An isoleucine set among arginines on a helical face marked the binding site of the target, a lysozyme inhibitor LprI-like N-terminal domain-containing protein from Vibrio ezurae. The binder was a nanobody, numbered here sequentially along its chain. All structures and binding effects were computed, and none was measured.

Target sequence: MGMNDCYAKEYQSWDSELNRAYNALGGSNNEGLKIAQRDWIRFRDSQLNYLKAEFDNRQGTKWILEYDVLRNRLIKEQVERLQIIYHTDN

Starting nanobody: QVQLVETGGGLVQPGGSLRLSCTASGFTTIFYPMTWYRQAPGKQRELVAVIDAIDDDTNYTDSVRGRFTISRDNTKNMVYLQMNSLKPEDTAVYYCNVGGHYSWGQGTQVTVSS

Predicted starting complex, target first:
Amino acid sequence: MGMNDCYAKEYQSWDSELNRAYNALGGSNNEGLKIAQRDWIRFRDSQLNYLKAEFDNRQGTKWILEYDVLRNRLIKEQVERLQIIYHTDN
Amino acid sequence: QVQLVETGGGLVQPGGSLRLSCTASGFTTIFYPMTWYRQAPGKQRELVAVIDAIDDDTNYTDSVRGRFTISRDNTKNMVYLQMNSLKPEDTAVYYCNVGGHYSWGQGTQVTVSS
Repeated sequence: MGMNDCYAKEYQSWDSELNRAYNALGGSNNEGLKIAQRDWIRFRDSQLNYLKAEFDNRQGTKWILEYDVLRNRLIKEQVERLQIIYHTDN
Repeated sequence: QVQLVETGGGLVQPGGSLRLSCTASGFTTIFYPMTWYRQAPGKQRELVAVIDAIDDDTNYTDSVRGRFTISRDNTKNMVYLQMNSLKPEDTAVYYCNVGGHYSWGQGTQVTVSS
């Protein structure tokens, strides 16, 4: 298993947890949460797009790993933020 | 691994209807803008419809507005394209895609002819 496979598997796990946490707080039926999640998604995409634009001309796989690290960090942080709101420990 | 699989295409008469399905794996569709594209033989791939992350706000290219409806079923992690009042110019391979990705699936062929 390569480093990219590990990061992809981690991301899938956090994505699944994010969906669980989102729905546990009412999901799209909770208008305040819906707005907050939409804003987080826009923030996530801006951060990743900026990194991609800054490193697009770089060589090798290290920048790809840094992208994967940031991607995982962003989603993990949002999962933890929603879990704090719900008062749920992992 | 992000994967998108398109199904539901086929041969249909002008004026007919089809519903295309996009099965997504490796990510949760509600957290991403999802799109349908199509490509007719010898033409460039063109945007057909988009559904926004979270809000489910939709937009369509002018040639399909009022005839096609993009939707999402979050419980099945699927995206749909309901195509009504089909015309021969809708003949194409249809692809779904997720915002920020350039990976394309096999697509699903829609053929509208008498």

At the start, the binder's Phe31 in CDR1 and Ala53 and Ile54 in CDR2 gathered around that isoleucine, the target's Ile41. Each round altered the parent sequence, meaning the best design so far. Edited positions always belong to the binder, and their contact partners to the target.

## Round 1: Gly100Leu/Tyr102Phe

Neither Gly100 nor Tyr102, both in CDR3, had a steady contact with the target. Replacing them appeared to leave predicted affinity higher, and the variant became the parent sequence. Leu100 packed against Leu48, Asn49 and Lys52, with a backbone hydrogen bond to Tyr67, while Phe102 met Tyr11. Burying more nonpolar surface probably helped, though neither edit was tested alone.

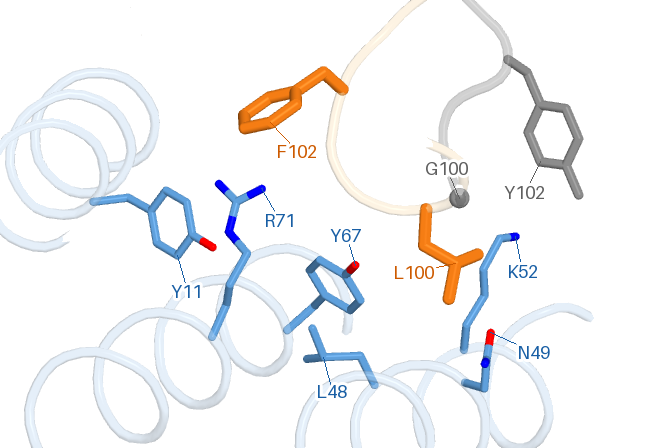
Gly100Leu/Tyr102Phe near the target's Tyr11, Leu48, Lys52 and Tyr67, with old side chains gray, new ones orange and target residues blue. Throughout, dashed lines are the polar contacts of just the one model drawn; the text goes by what most predictions agree on, which may be fewer bonds.

## Round 2: Phe31Tyr/Ala53His

Phe31 lay against Leu18, Asn19, Tyr22, Gln37 and Ile41, its backbone hydrogen-bonded to Arg44, and Ala53 also touched Ile41. With these edits, predicted binding got far worse. No reliable pose emerged. Both replacements were larger and more polar, so either might have crowded the surface around Ile41.

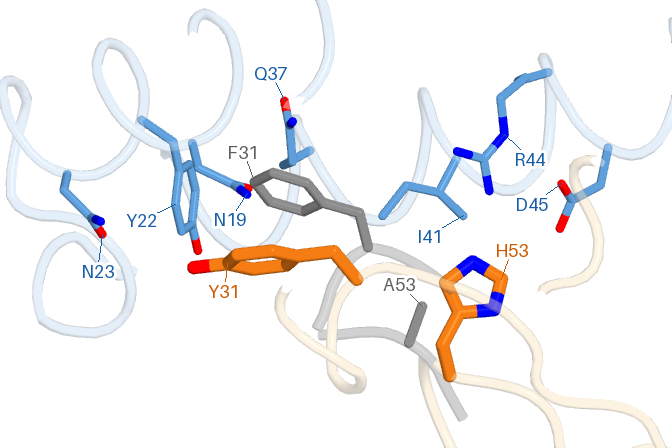
Phe31Tyr/Ala53His with the target's Asn19, Tyr22, Gln37, Ile41 and Arg44.

## Round 3: Phe31Leu/His101Thr

Phe31, beside Ile41, was changed together with CDR3's His101, which packed on Arg44 and hydrogen-bonded to Asp45 and, through its backbone, to Arg71. The complex was predicted to form much less readily, and the binder could not be placed with confidence. Leucine is hydrophobic but may not replace a broad, flat ring; the loss of histidine could also have contributed.

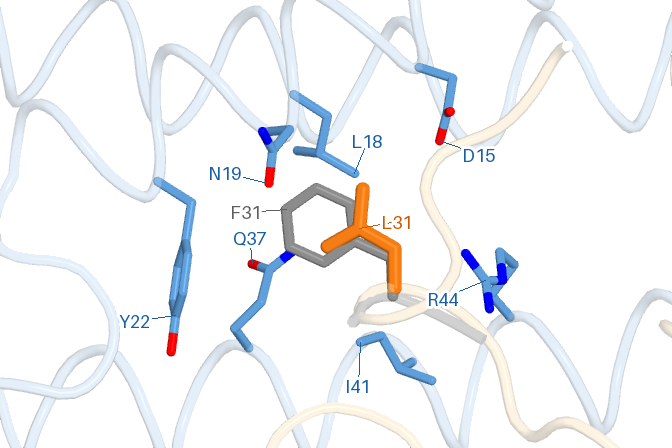
Phe31Leu with the target's Leu18, Asn19, Tyr22 and Ile41.

## Round 4: Leu100Gly/His101Leu

Leu100 had covered Leu48, Asn49 and Lys52, while His101 reached Arg44, Asp45 and Arg71. The edited binder underperformed the parent sequence in predicted binding. Both new residues merely grazed Arg71, and Phe102 lost Tyr11, suggesting that CDR3 had loosened as a whole.

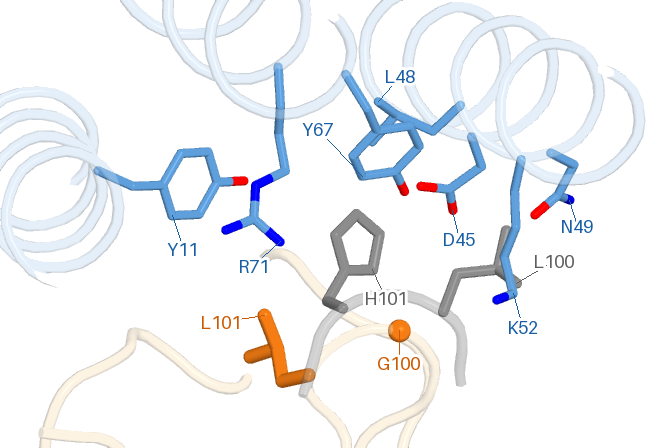
Leu100Gly/His101Leu with the target's Asp45, Leu48, Lys52 and Arg71.

## Round 5: Ala53Pro

The methyl group of Ala53 rested on Ile41. The result for proline was that predicted binding deteriorated. Pro53 still packed on Ile41, so the contacts did not explain the loss; its constrained backbone may have suited CDR2 poorly.

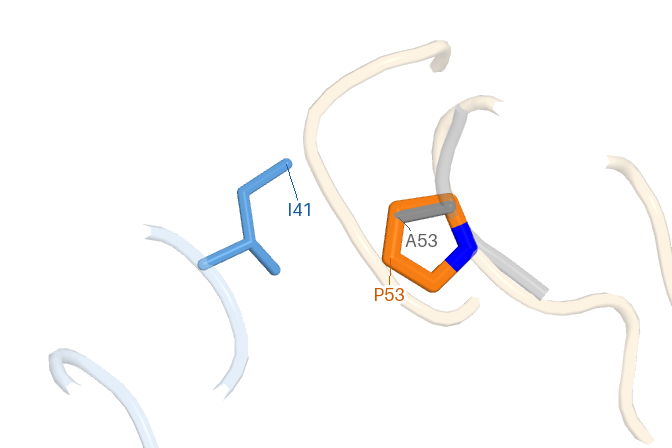
Ala53Pro beside the target's Ile41.

## Round 6: Phe31Asn/Asp52Trp

Phe31 occupied the patch between Leu18 and Ile41, and Asp52 in CDR2 formed a salt bridge with Arg42. These edits seemed to leave predicted affinity far lower, with no dependable pose. One put a small amide against a partly nonpolar surface and the other traded a complementary charge for bulk, so either could have been responsible.

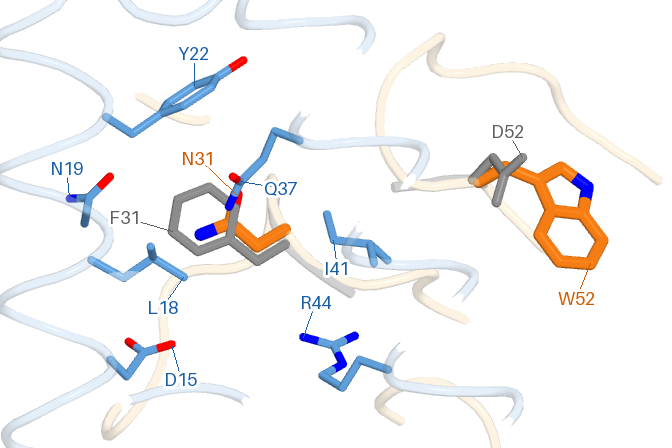
Phe31Asn/Asp52Trp laid onto the earlier design's pose, with the target's Leu18, Tyr22, Ile41 and Arg44.

## Round 7: Ile30Tyr/Phe31Leu

Ile30 in CDR1 only brushed Ser28 and Ile41, whereas Phe31 was closely packed. For this pair, computed binding became far worse, and no convincing complex was obtained. The resemblance to round 3 pointed to Phe31Leu, although the bulky Tyr30 could not be excluded as a cause.

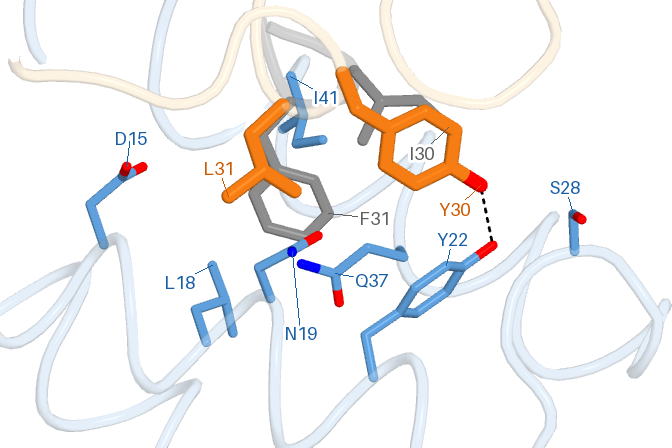
Ile30Tyr/Phe31Leu with the target's Leu18, Tyr22, Ser28 and Ile41.

## Round 8: Tyr32Ser/His101Thr

Tyr32 in CDR1 hydrogen-bonded to Tyr11 and packed on both Tyr11 and Arg44, the latter also a partner of His101. With both rings replaced, the complex was expected to form far less readily. Ser32 scarcely reached Arg44, and Thr101 made only glancing contact with Lys52 and Tyr67. New backbone hydrogen bonds from the binder's Gly99 to those two residues apparently could not compensate.

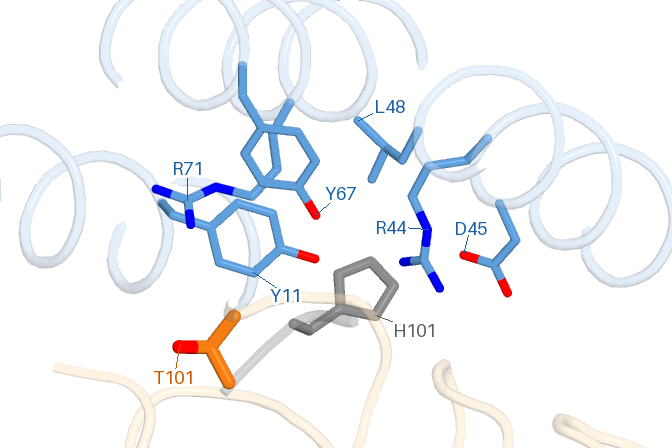
His101Thr with the target's Arg44, Asp45, Tyr67 and Arg71.

## Round 9: Asp55Gln/His101Leu

In the parent sequence, CDR2's Asp55 lay only loosely against Lys34, Arg38 and Arg42, while His101 hydrogen-bonded to Asp45. The variant fell short of the parent sequence in predicted binding. Gln55 packed on Arg38 and Leu101 on Tyr11 and Arg71, but Phe102 lost Tyr11. Removing a negative charge near basic residues, or the hydrogen bond to Asp45, may have outweighed the new packing.

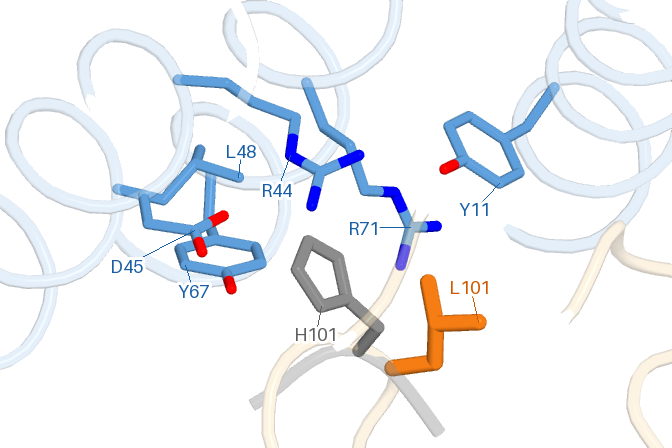
His101Leu with the target's Tyr11, Arg44, Asp45 and Arg71.

## Round 10: Thr28Tyr

Thr28 in CDR1 hydrogen-bonded to Asp15 through both backbone and side chain, and packed on Asn19. With tyrosine, predicted binding held about steady, and the parent sequence was kept. Tyr28 retained the backbone bond and packed on Asp15 and Asn19, suggesting that the side-chain bond was replaceable.

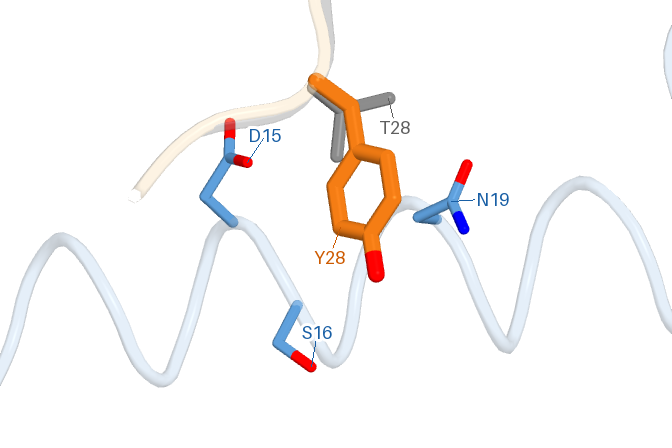
Thr28Tyr with the target's Asp15, Ser16 and Asn19.

## Round 11: Thr28Pro

The same threonine, with its hydrogen bonds to Asp15, was next changed to proline. This appeared to leave predicted affinity lower. Pro28 packed on Asp15 and Asn19 without hydrogen bonding, and Tyr32 shifted its packing from Tyr11 to Asp15. Proline has no backbone NH to donate, which probably explained why it fared worse than tyrosine.

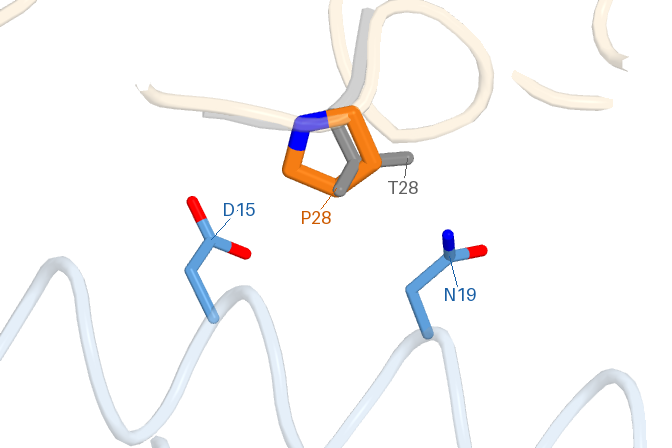
Thr28Pro with the target's Asp15 and Asn19.

## Round 12: Phe31Leu/His101Ser

Phe31, against Tyr22 and Ile41, was again edited along with His101, against Arg44 and Asp45. Here predicted binding got far worse, and the pose was unresolved. Variants that changed His101 but kept Phe31 had all retained a pose, which suggested that losing the phenyl ring was the more disruptive change.

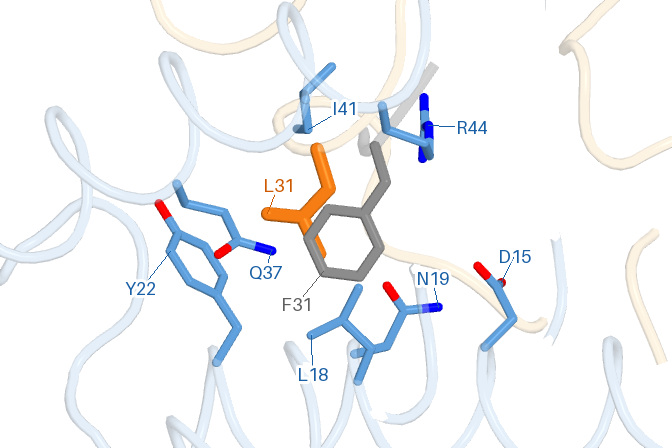
Phe31Leu with the target's Leu18, Tyr22, Gln37 and Ile41.

## Round 13: Tyr32Pro

Tyr32 spanned Tyr11 and Arg44. With proline there, the complex was predicted to form much less readily, and no trustworthy pose was found. This single edit showed that the position mattered in the model. Together with round 8, it suggested a need for the aromatic ring and its hydroxyl, though proline may also have distorted CDR1.

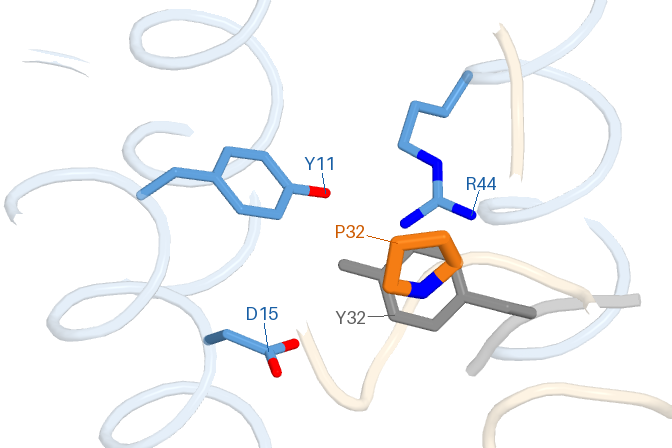
Tyr32Pro with the target's Tyr11, Asp15 and Arg44.

## Round 14: Thr28His

Thr28, bonded to Asp15 and resting on Asn19, was replaced by histidine. This binder roughly matched the parent sequence in predicted binding and was not adopted. His28 preserved the hydrogen bonding to Asp15 and extended it to Asn19, perhaps with little net gain because such polar groups can bond equally well to water.

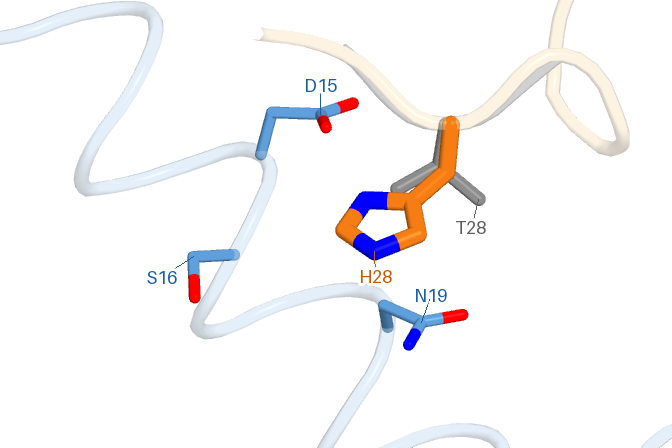
Thr28His with the target's Asp15, Ser16 and Asn19.

## Round 15: Phe27Leu

Phe27 in CDR1 made only marginal contact with Asp15. With leucine, predicted binding improved, and the variant became the parent sequence. Leu27 packed on Tyr11, possibly because a smaller, branched side chain fitted there more easily. The gain came although the binder's Val2 lost Gln12 and Leu100 lost Asn49 and Lys52, so those contacts seemed dispensable.

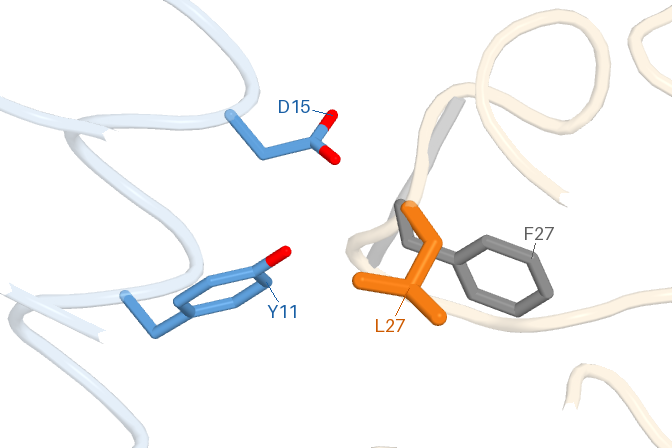
Phe27Leu with the target's Tyr11 and Asp15.

## Round 16: Ala53Pro

Ala53, still against Ile41, was changed to proline in the new parent sequence. The edit seemed to leave predicted affinity far lower. As in round 5, Pro53 kept the Ile41 contact, so the contacts accounted for neither the loss nor its greater size.

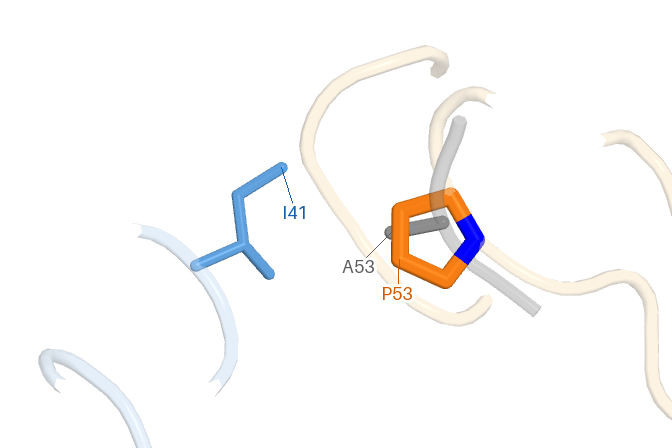
Ala53Pro next to the target's Ile41.

## Round 17: Thr28Asn/Pro33Thr

Thr28 held Asp15 and touched Asn19, while Pro33 in CDR1 barely reached Arg44 and Asp45. For this pair, predicted binding got better, and both edits were carried forward. Asn28 hydrogen-bonded to Asp15 and Asn19, Thr33 had no persistent contact, and the binder's Val2 regained Gln12. His28 had made similar bonds without benefit, so a more relaxed loop after losing Pro33 may have contributed, but the edits were not separated.

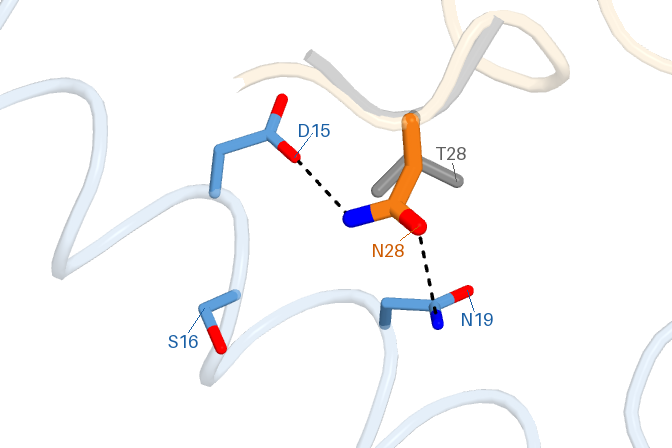
Thr28Asn with the target's Asp15, Ser16 and Asn19.

## The final design and the target's preferences

The best design combined Phe27Leu/Thr28Asn/Pro33Thr/Gly100Leu/Tyr102Phe. It had a confidently modelled interface and was predicted to bind far better than the starting nanobody.

Final nanobody: QVQLVETGGGLVQPGGSLRLSCTASGLNTIFYTMTWYRQAPGKQRELVAVIDAIDDDTNYTDSVRGRFTISRDNTKNMVYLQMNSLKPEDTAVYYCNVGLHFSWGQGTQVTVSS

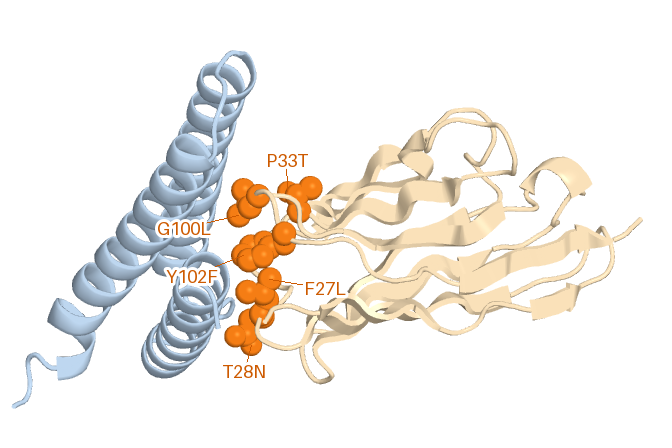
The whole final complex, with the target pale blue, the binder pale orange and side chains that differ from the start as orange spheres.

The predictions favored an aromatic core in CDR1, with Phe31 against the target's Leu18, Tyr22 and Ile41, and Tyr32 across Tyr11, Asp15 and Arg44. Every variant that changed either fared far worse, although Phe31 was never edited alone. Position 28 accepted varied side chains provided its backbone could hydrogen-bond to Asp15, and leucine was preferred to phenylalanine at position 27, beside Tyr11.

In CDR2, the favored design kept a small Ala53 and a nonpolar Ile54 on Ile41, with Asp55 forming salt bridges to Arg38 and Arg42. In CDR3, it placed hydrophobic Leu100 on Leu48 and Phe102 on Tyr11. It also kept His101, which ended up against Lys52 and Tyr67, so this loop's exact contacts were less certain. The predictions argued against proline at positions 28, 32 and 53 and, on the weaker evidence of paired edits, against replacing Phe31 or His101 or removing the acidic side chains at positions 52 and 55.